# Mutating a minibinder against a GMP phosphodiesterase delta subunit domain-containing protein

Target sequence: MGAGGKGDRSERHAGRESPPPQDMSRTVKEWTPEECLNLTSPADSYLCPLSANTFGIEFLEFRIREMEGAQRELYNVKKPDDAPSEPIVDIPPELEDQYRLIQYNFPSEFLKAKTIGTSLVFSVGNNEVPSFRMIERHYFKDRLLKSFDFTLGFCMPNSRNTWEVIYTLPELDPDLESEMIDSPFETRSDSYYFVGNKMVMHNKAEYAYSD

Starting binder sequence: MIIIRFRKKNDDGDTAINTMEFDPDLVKESIAELIQKILDELGKAIVVIYKDEDGKLVVEIIKD

The predicted pose of the binder on its target:
């Protein structure tokens, strides 16, 4: 149930001037927070390009812990490596979406957690983020399981930010829980990040639960 | 480095804690201006200011 993934901005190099990828080939509407809150199923595609991240936001670490008992750590991932991932500019635009998708394999016991805490660490580039908001929606197939809407507020330029959230998870019907376990990667999440009303990042993830 | 931490609840009762660490020499606003900016968004809150063991200034803003 993460806000995982990262958005990077590629830099152009070498003084070779070609037109940037044309916006007209995508002709993408600009999605608002309210429109994303009304989606009843996973978005069909990514709703913003990686280049929409004009604030240099970089996700550095994501952790999940159970909040009951000893607050056992259930998941911890740090930035995949010390170097940036391959520049997105090297990926053909029609294949960009395939490289952005994240698939998680979790122990099935995650489905039984009642309250979890998450910690997302991110850095901000050289410009202040006036208002940072995350909307995250979780689905099984086309059924909305949970919707989250959090506004972090402003982020200072060149800051390191830790965003901790304590969630109460819905109690799953045992039949639904079993179906989710039997249907790997049909549990999906969309995480939409906004500065003001402008989407700057969109992460999609798929989840498998097994022993 | 200065740490600003604030906590708020959403309408569902879920709690978020935001911890921002930044270098005050890289920003134009004073600490007072930053606290006011947060309070303008959060409304009435408790503000606690102290130095941690490393000598960093910590500002905690708590809204209930």

All structures and effects described here are computational predictions for the binding interface, not measurements.

## The binder's second strand, loop and helix

What happens when the starting binder receives T19H and F22W, both in its second strand?

Result: Predicted affinity decreases. H19 keeps the backbone hydrogen bond that T19 makes with target T162 and adds side-chain contact with it. W22, like F22, lies against target M156 and S159, and binder E29 also reaches M156. This mutant cannot show which mutation is responsible, and the starting design remains the current lead.

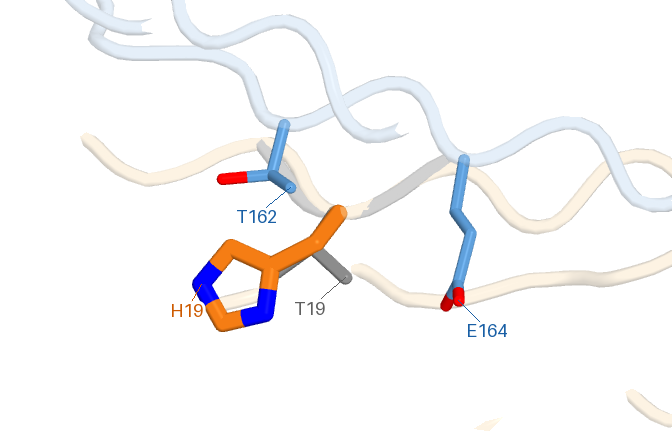
T19H beside target T162 and E164, with the old side chain in gray, the new one in orange and target residues in blue. Only one of the repeated predictions is pictured each time, with dashes for its possible hydrogen bonds; only those that persist from model to model count as bonds in the text.

What does F22W do alone?

Result: It is predicted to be harmful. Tryptophan meets the same target residues as phenylalanine, and binder D14 gains a salt bridge to target K146, so the contacts do not explain the decline. The larger ring may fit less well. F22W could account for the previous result, leaving the effect of T19H unknown.

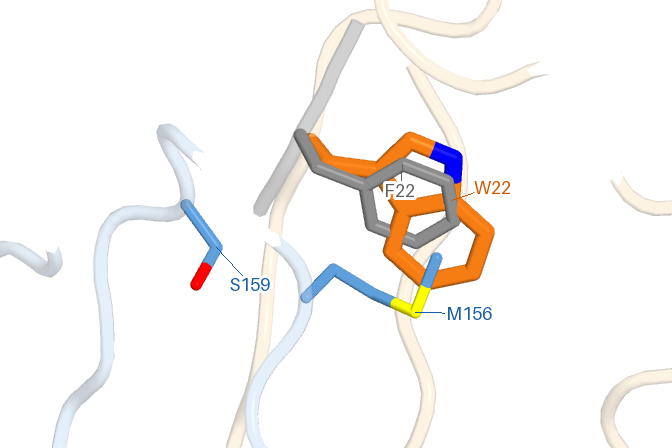
F22W with target M156 and S159.

How does the binder respond to E21Y in the second strand together with L26G in the following loop?

Result: Predicted binding is essentially unchanged. Y21 preserves the backbone hydrogen bond to target R160 and lays its ring against that residue, while G26 gives up the leucine's faint contact with target N158. Both changes may be minor, or they may cancel. Neither is kept.

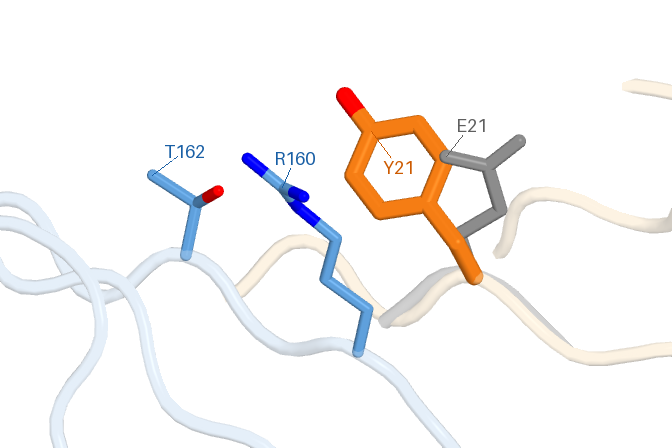
E21Y with target R160 and T162.

Does shortening an acidic side chain in the binder's helix, E41D, matter?

Result: The mutation is predicted to be harmless. E41 only grazes target T151 and G153, and D41 has no lasting contact, so there seems little to lose. The current lead stays as it is.

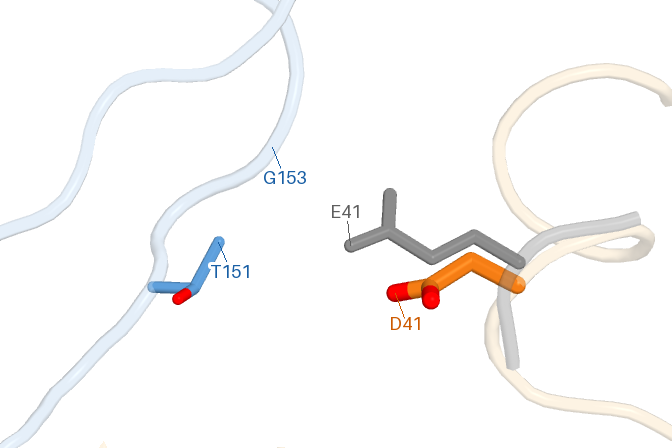
E41D with target T151 and G153.

What if binder position 22 carries a positive charge, through F22R?

Result: The calculation disfavors it. Arginine still touches target M156 and S159, and adds contact with N158 and a hydrogen bond to the P157 backbone. Elsewhere, binder D14 pairs with target K146, and binder E41 hydrogen-bonds to target S131. Since tryptophan also fares worse, phenylalanine's compact, nonpolar ring probably suits this spot in a way that extra polar contacts cannot replace.

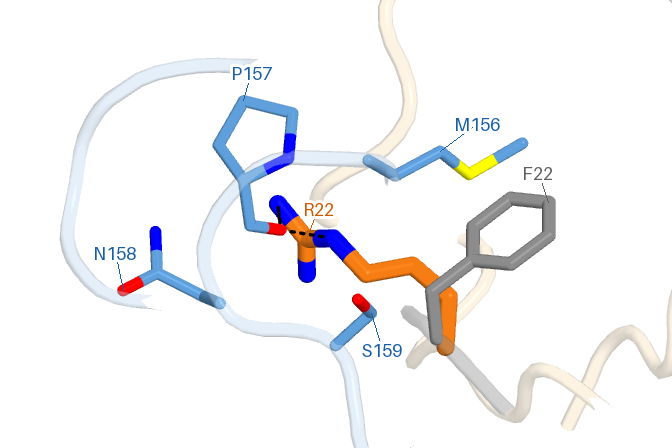
F22R with target M156, P157, N158 and S159.

## The strand pairing at target E164 and I166

What follows when T15L, in the binder's second strand, is combined with E41D?

Result: Predicted affinity increases, and this double mutant becomes the current lead. Like threonine, L15 forms a backbone hydrogen bond with target I166 and rests against its side chain. D41 again has no stable partner, and binder K8 loses its hydrogen bond to the target T151 backbone. Because E41D alone is neutral, T15L is the likely cause, perhaps because leucine offers isoleucine a larger, wholly nonpolar surface.

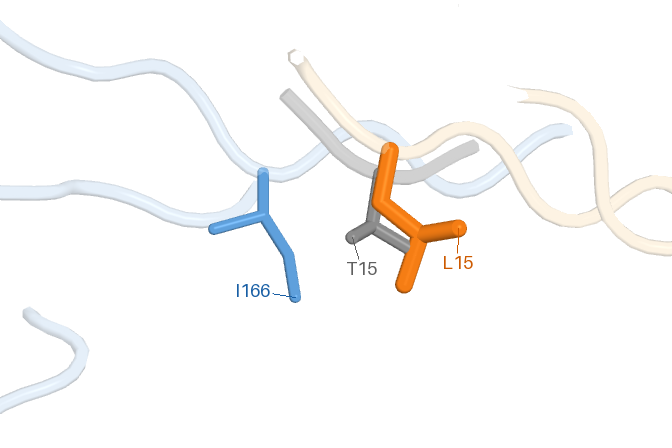
T15L with target I166.

How does the current lead fare with L15I plus A45P in its third strand?

Result: Predicted binding is weaker. I15 holds the backbone bond to target I166 but loses the side-chain contact. Binder N10 loses a hydrogen bond to the target D149 backbone, and binder M20 leaves target F154, although binder K8 regains its bond to target T151 and binder D14 meets target Y167.

Position 45 has no steady contact with the target in either form, but proline lacks a backbone NH and can distort a strand. Either mutation could be the cause, and both are dropped.

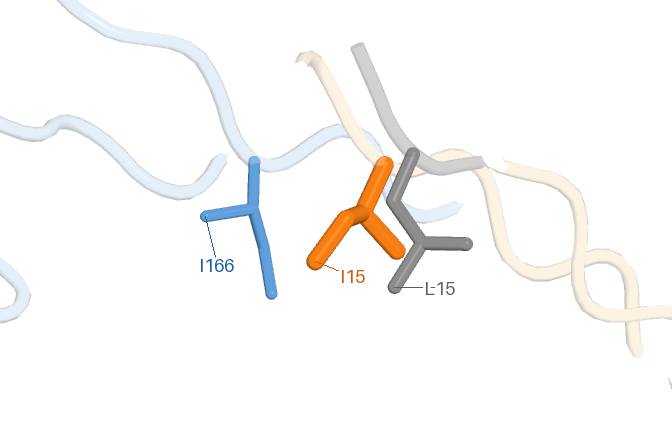
L15I with target I166.

What is the effect of trimming the binder's second strand by one methyl equivalent, with I17V?

Result: Predicted affinity holds steady. Both residues bond to target E164 through the backbone alone, and both are β-branched side chains that suit a strand, which probably makes them interchangeable. The current lead keeps I17.

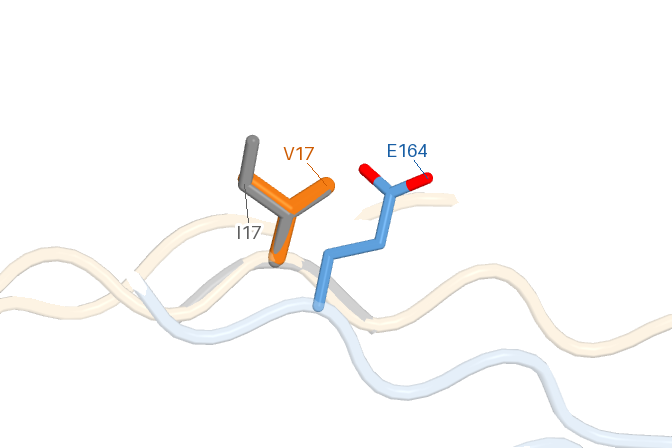
I17V with target E164.

## Around target F150 and M156

What happens when A16K puts a long, charged side chain in the binder's second strand?

Result: The mutation is disfavored by the calculation. A16 sits against target F150, whereas K16 loses that contact and hydrogen-bonds to the target T151 backbone. Binder N10 and D14 also come away from F150, and N10 loses its bond to target D149, though D14 gains contact with target Y167. Lysine apparently disrupts the cluster around the aromatic ring, where alanine fits easily.

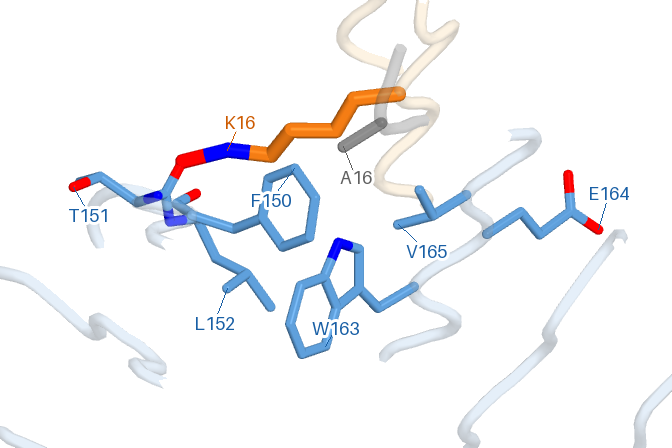
A16K with target F150, T151, L152, W163, E164 and V165.

How does V27R, in the binder's loop, affect the interface?

Result: Predicted affinity falls. Valine and arginine both touch target M156, so the contacts alone give no reason. A plausible one is that a small hydrophobic side chain covers methionine better than a flexible, charged one. V27 stays.

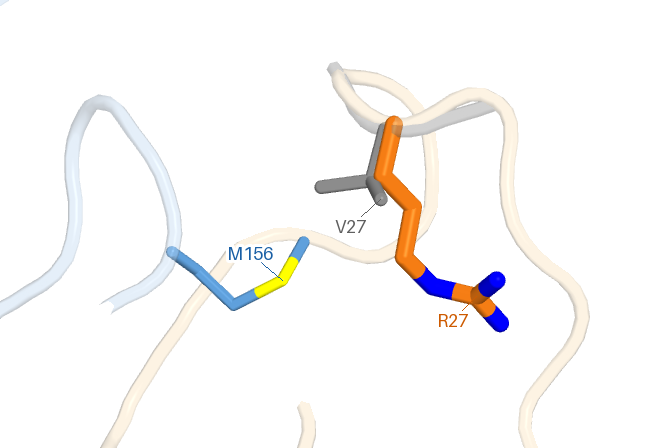
V27R with target M156.

What does N10L do in the binder's first strand?

Result: The calculation has no clear preference. Leucine keeps the contact with target F150 but cannot make asparagine's hydrogen bond to the target D149 backbone, and binder D14 slips off F150. Added hydrophobic surface may offset these losses. The current lead retains N10.

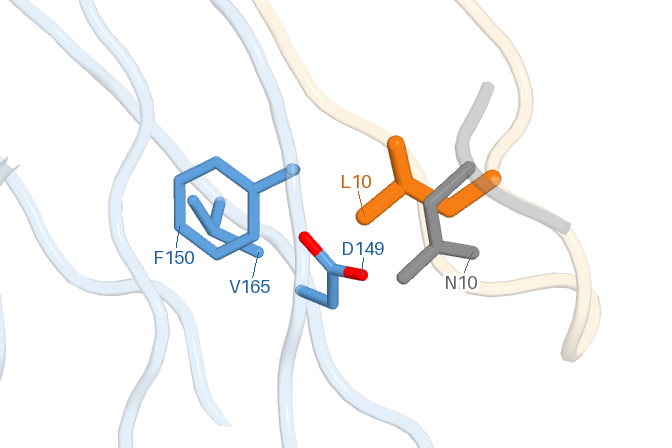
N10L with target D149, F150 and V165.

And what of N10H, paired with I17K in the second strand?

Result: Together they are predicted to be harmful, and neither is kept. H10 touches target F150 and T151 but lacks the bond to D149. K17 maintains the backbone bond to target E164 and adds side-chain contact without forming a salt bridge, while binder M20 loses target F154. N10L gives up the same D149 bond at no net cost, so that loss is probably not the whole explanation. The two mutations' effects cannot be separated.

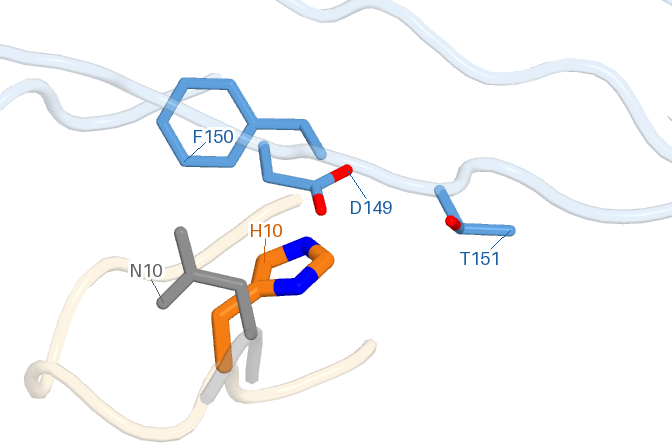
N10H with target D149, F150 and T151.

What comes of lengthening an acidic side chain in the binder's second strand, with D14E?

Result: Predicted binding is stronger, making this mutant the current lead. D14 touches target F150 and hydrogen-bonds to T168. E14 trades that bond for a salt bridge with target K146, stays against F150 and adds Y167, while binder K8 recovers its bond to the target T151 backbone. Aspartate reaches K146 in some earlier mutants, but glutamate's extra methylene may let it do so more comfortably while lying along the aromatic rings.

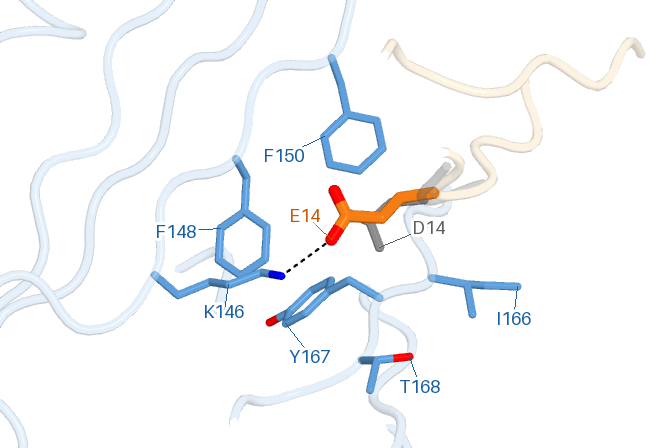
D14E with target K146, F148, F150, I166, Y167 and T168.

## The patch around target L152 and F154

What happens with M20L in the binder's second strand and K37N in its helix?

Result: Predicted affinity decreases, so the current lead is unchanged. M20 spans target F154, C155, M156 and S159, but L20 reaches only M156. K37 forms a salt bridge with target E128 and lies against F154, and the shorter, neutral N37 does neither. Binder I38 loses F154 as well. Uncovering that ring and breaking the charge pair are likely costs, though each mutation's share is unknown.

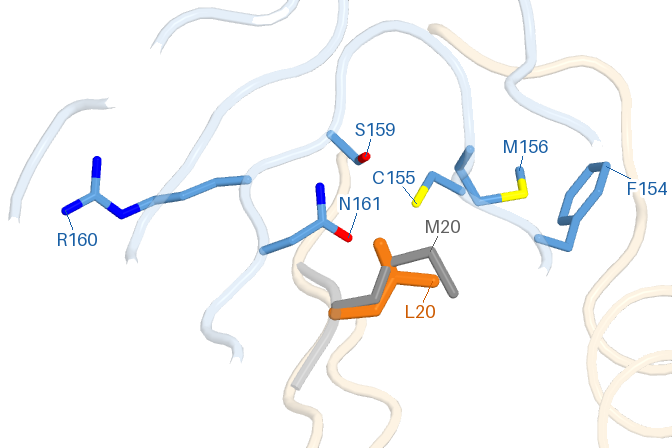
M20L with target F154, C155, M156, S159, R160 and N161.

How does the binder fare with N18V in its second strand?

Result: The mutation is predicted to be helpful and joins the current lead. N18 touches target L152, while V18 nestles against both L152 and W163. Binder E14 gains contact with target F148 and binder L26 with target N158, although binder M20 lets go of target F154 and C155. Valine probably helps by placing a nonpolar, strand-favoring side chain between hydrophobic neighbors.

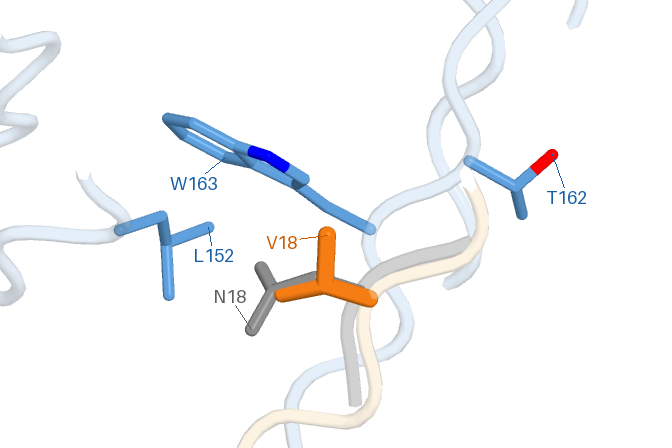
N18V with target L152, T162 and W163.

## What the target wants from a binder

The best design carries D14E, T15L, N18V and E41D, and its predicted binding is far stronger than that of the starting design, with a confidently modelled interface.

Final binder sequence: MIIIRFRKKNDDGELAIVTMEFDPDLVKESIAELIQKILDDLGKAIVVIYKDEDGKLVVEIIKD

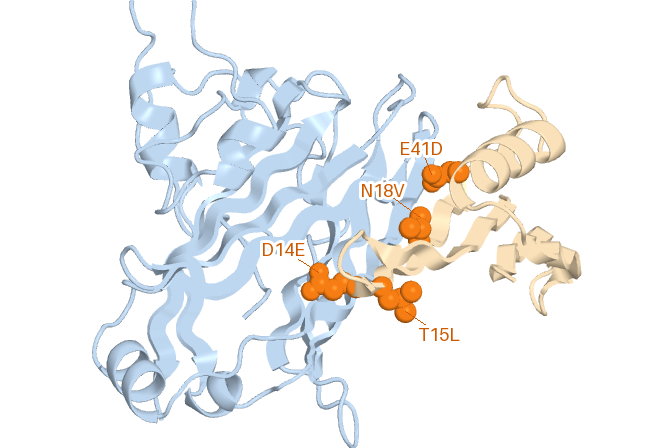
The final complex, with the target in pale blue, the binder in pale orange and the side chains that differ from the start as orange spheres.

The predictions favor a binder strand that pairs with the target's strand, with binder positions 15, 17, 19 and 21 making backbone hydrogen bonds to target I166, E164, T162 and R160. Leucine is favored at 15, although its side-chain contact with I166 does not persist in the final model. Isoleucine and valine serve equally at 17.

Between these positions, the calculation favors binder E14 for reaching target K146 and F148, a small A16 against target F150, and a nonpolar V18 against target L152 and W163. Binder K8 and N10 also border F150 and bond to the nearby target backbone, though leucine is tolerated at 10.

Further along, binder M20, F22, V27 and L34 surround target M156. Binder L34, K37 and I38 cover target F154, with K37 also pairing with target E128. Binder position 41 accepts either acidic residue.

The predictions argue against lysine at binder position 16, tryptophan or arginine at 22, and arginine at 27. They also disfavor L15I with A45P, N10H with I17K, and M20L with K37N, each tested only as a pair. Overall, they favor well-fitting nonpolar side chains on this target's hydrophobic patches, with charged groups placed where an opposite charge is within reach.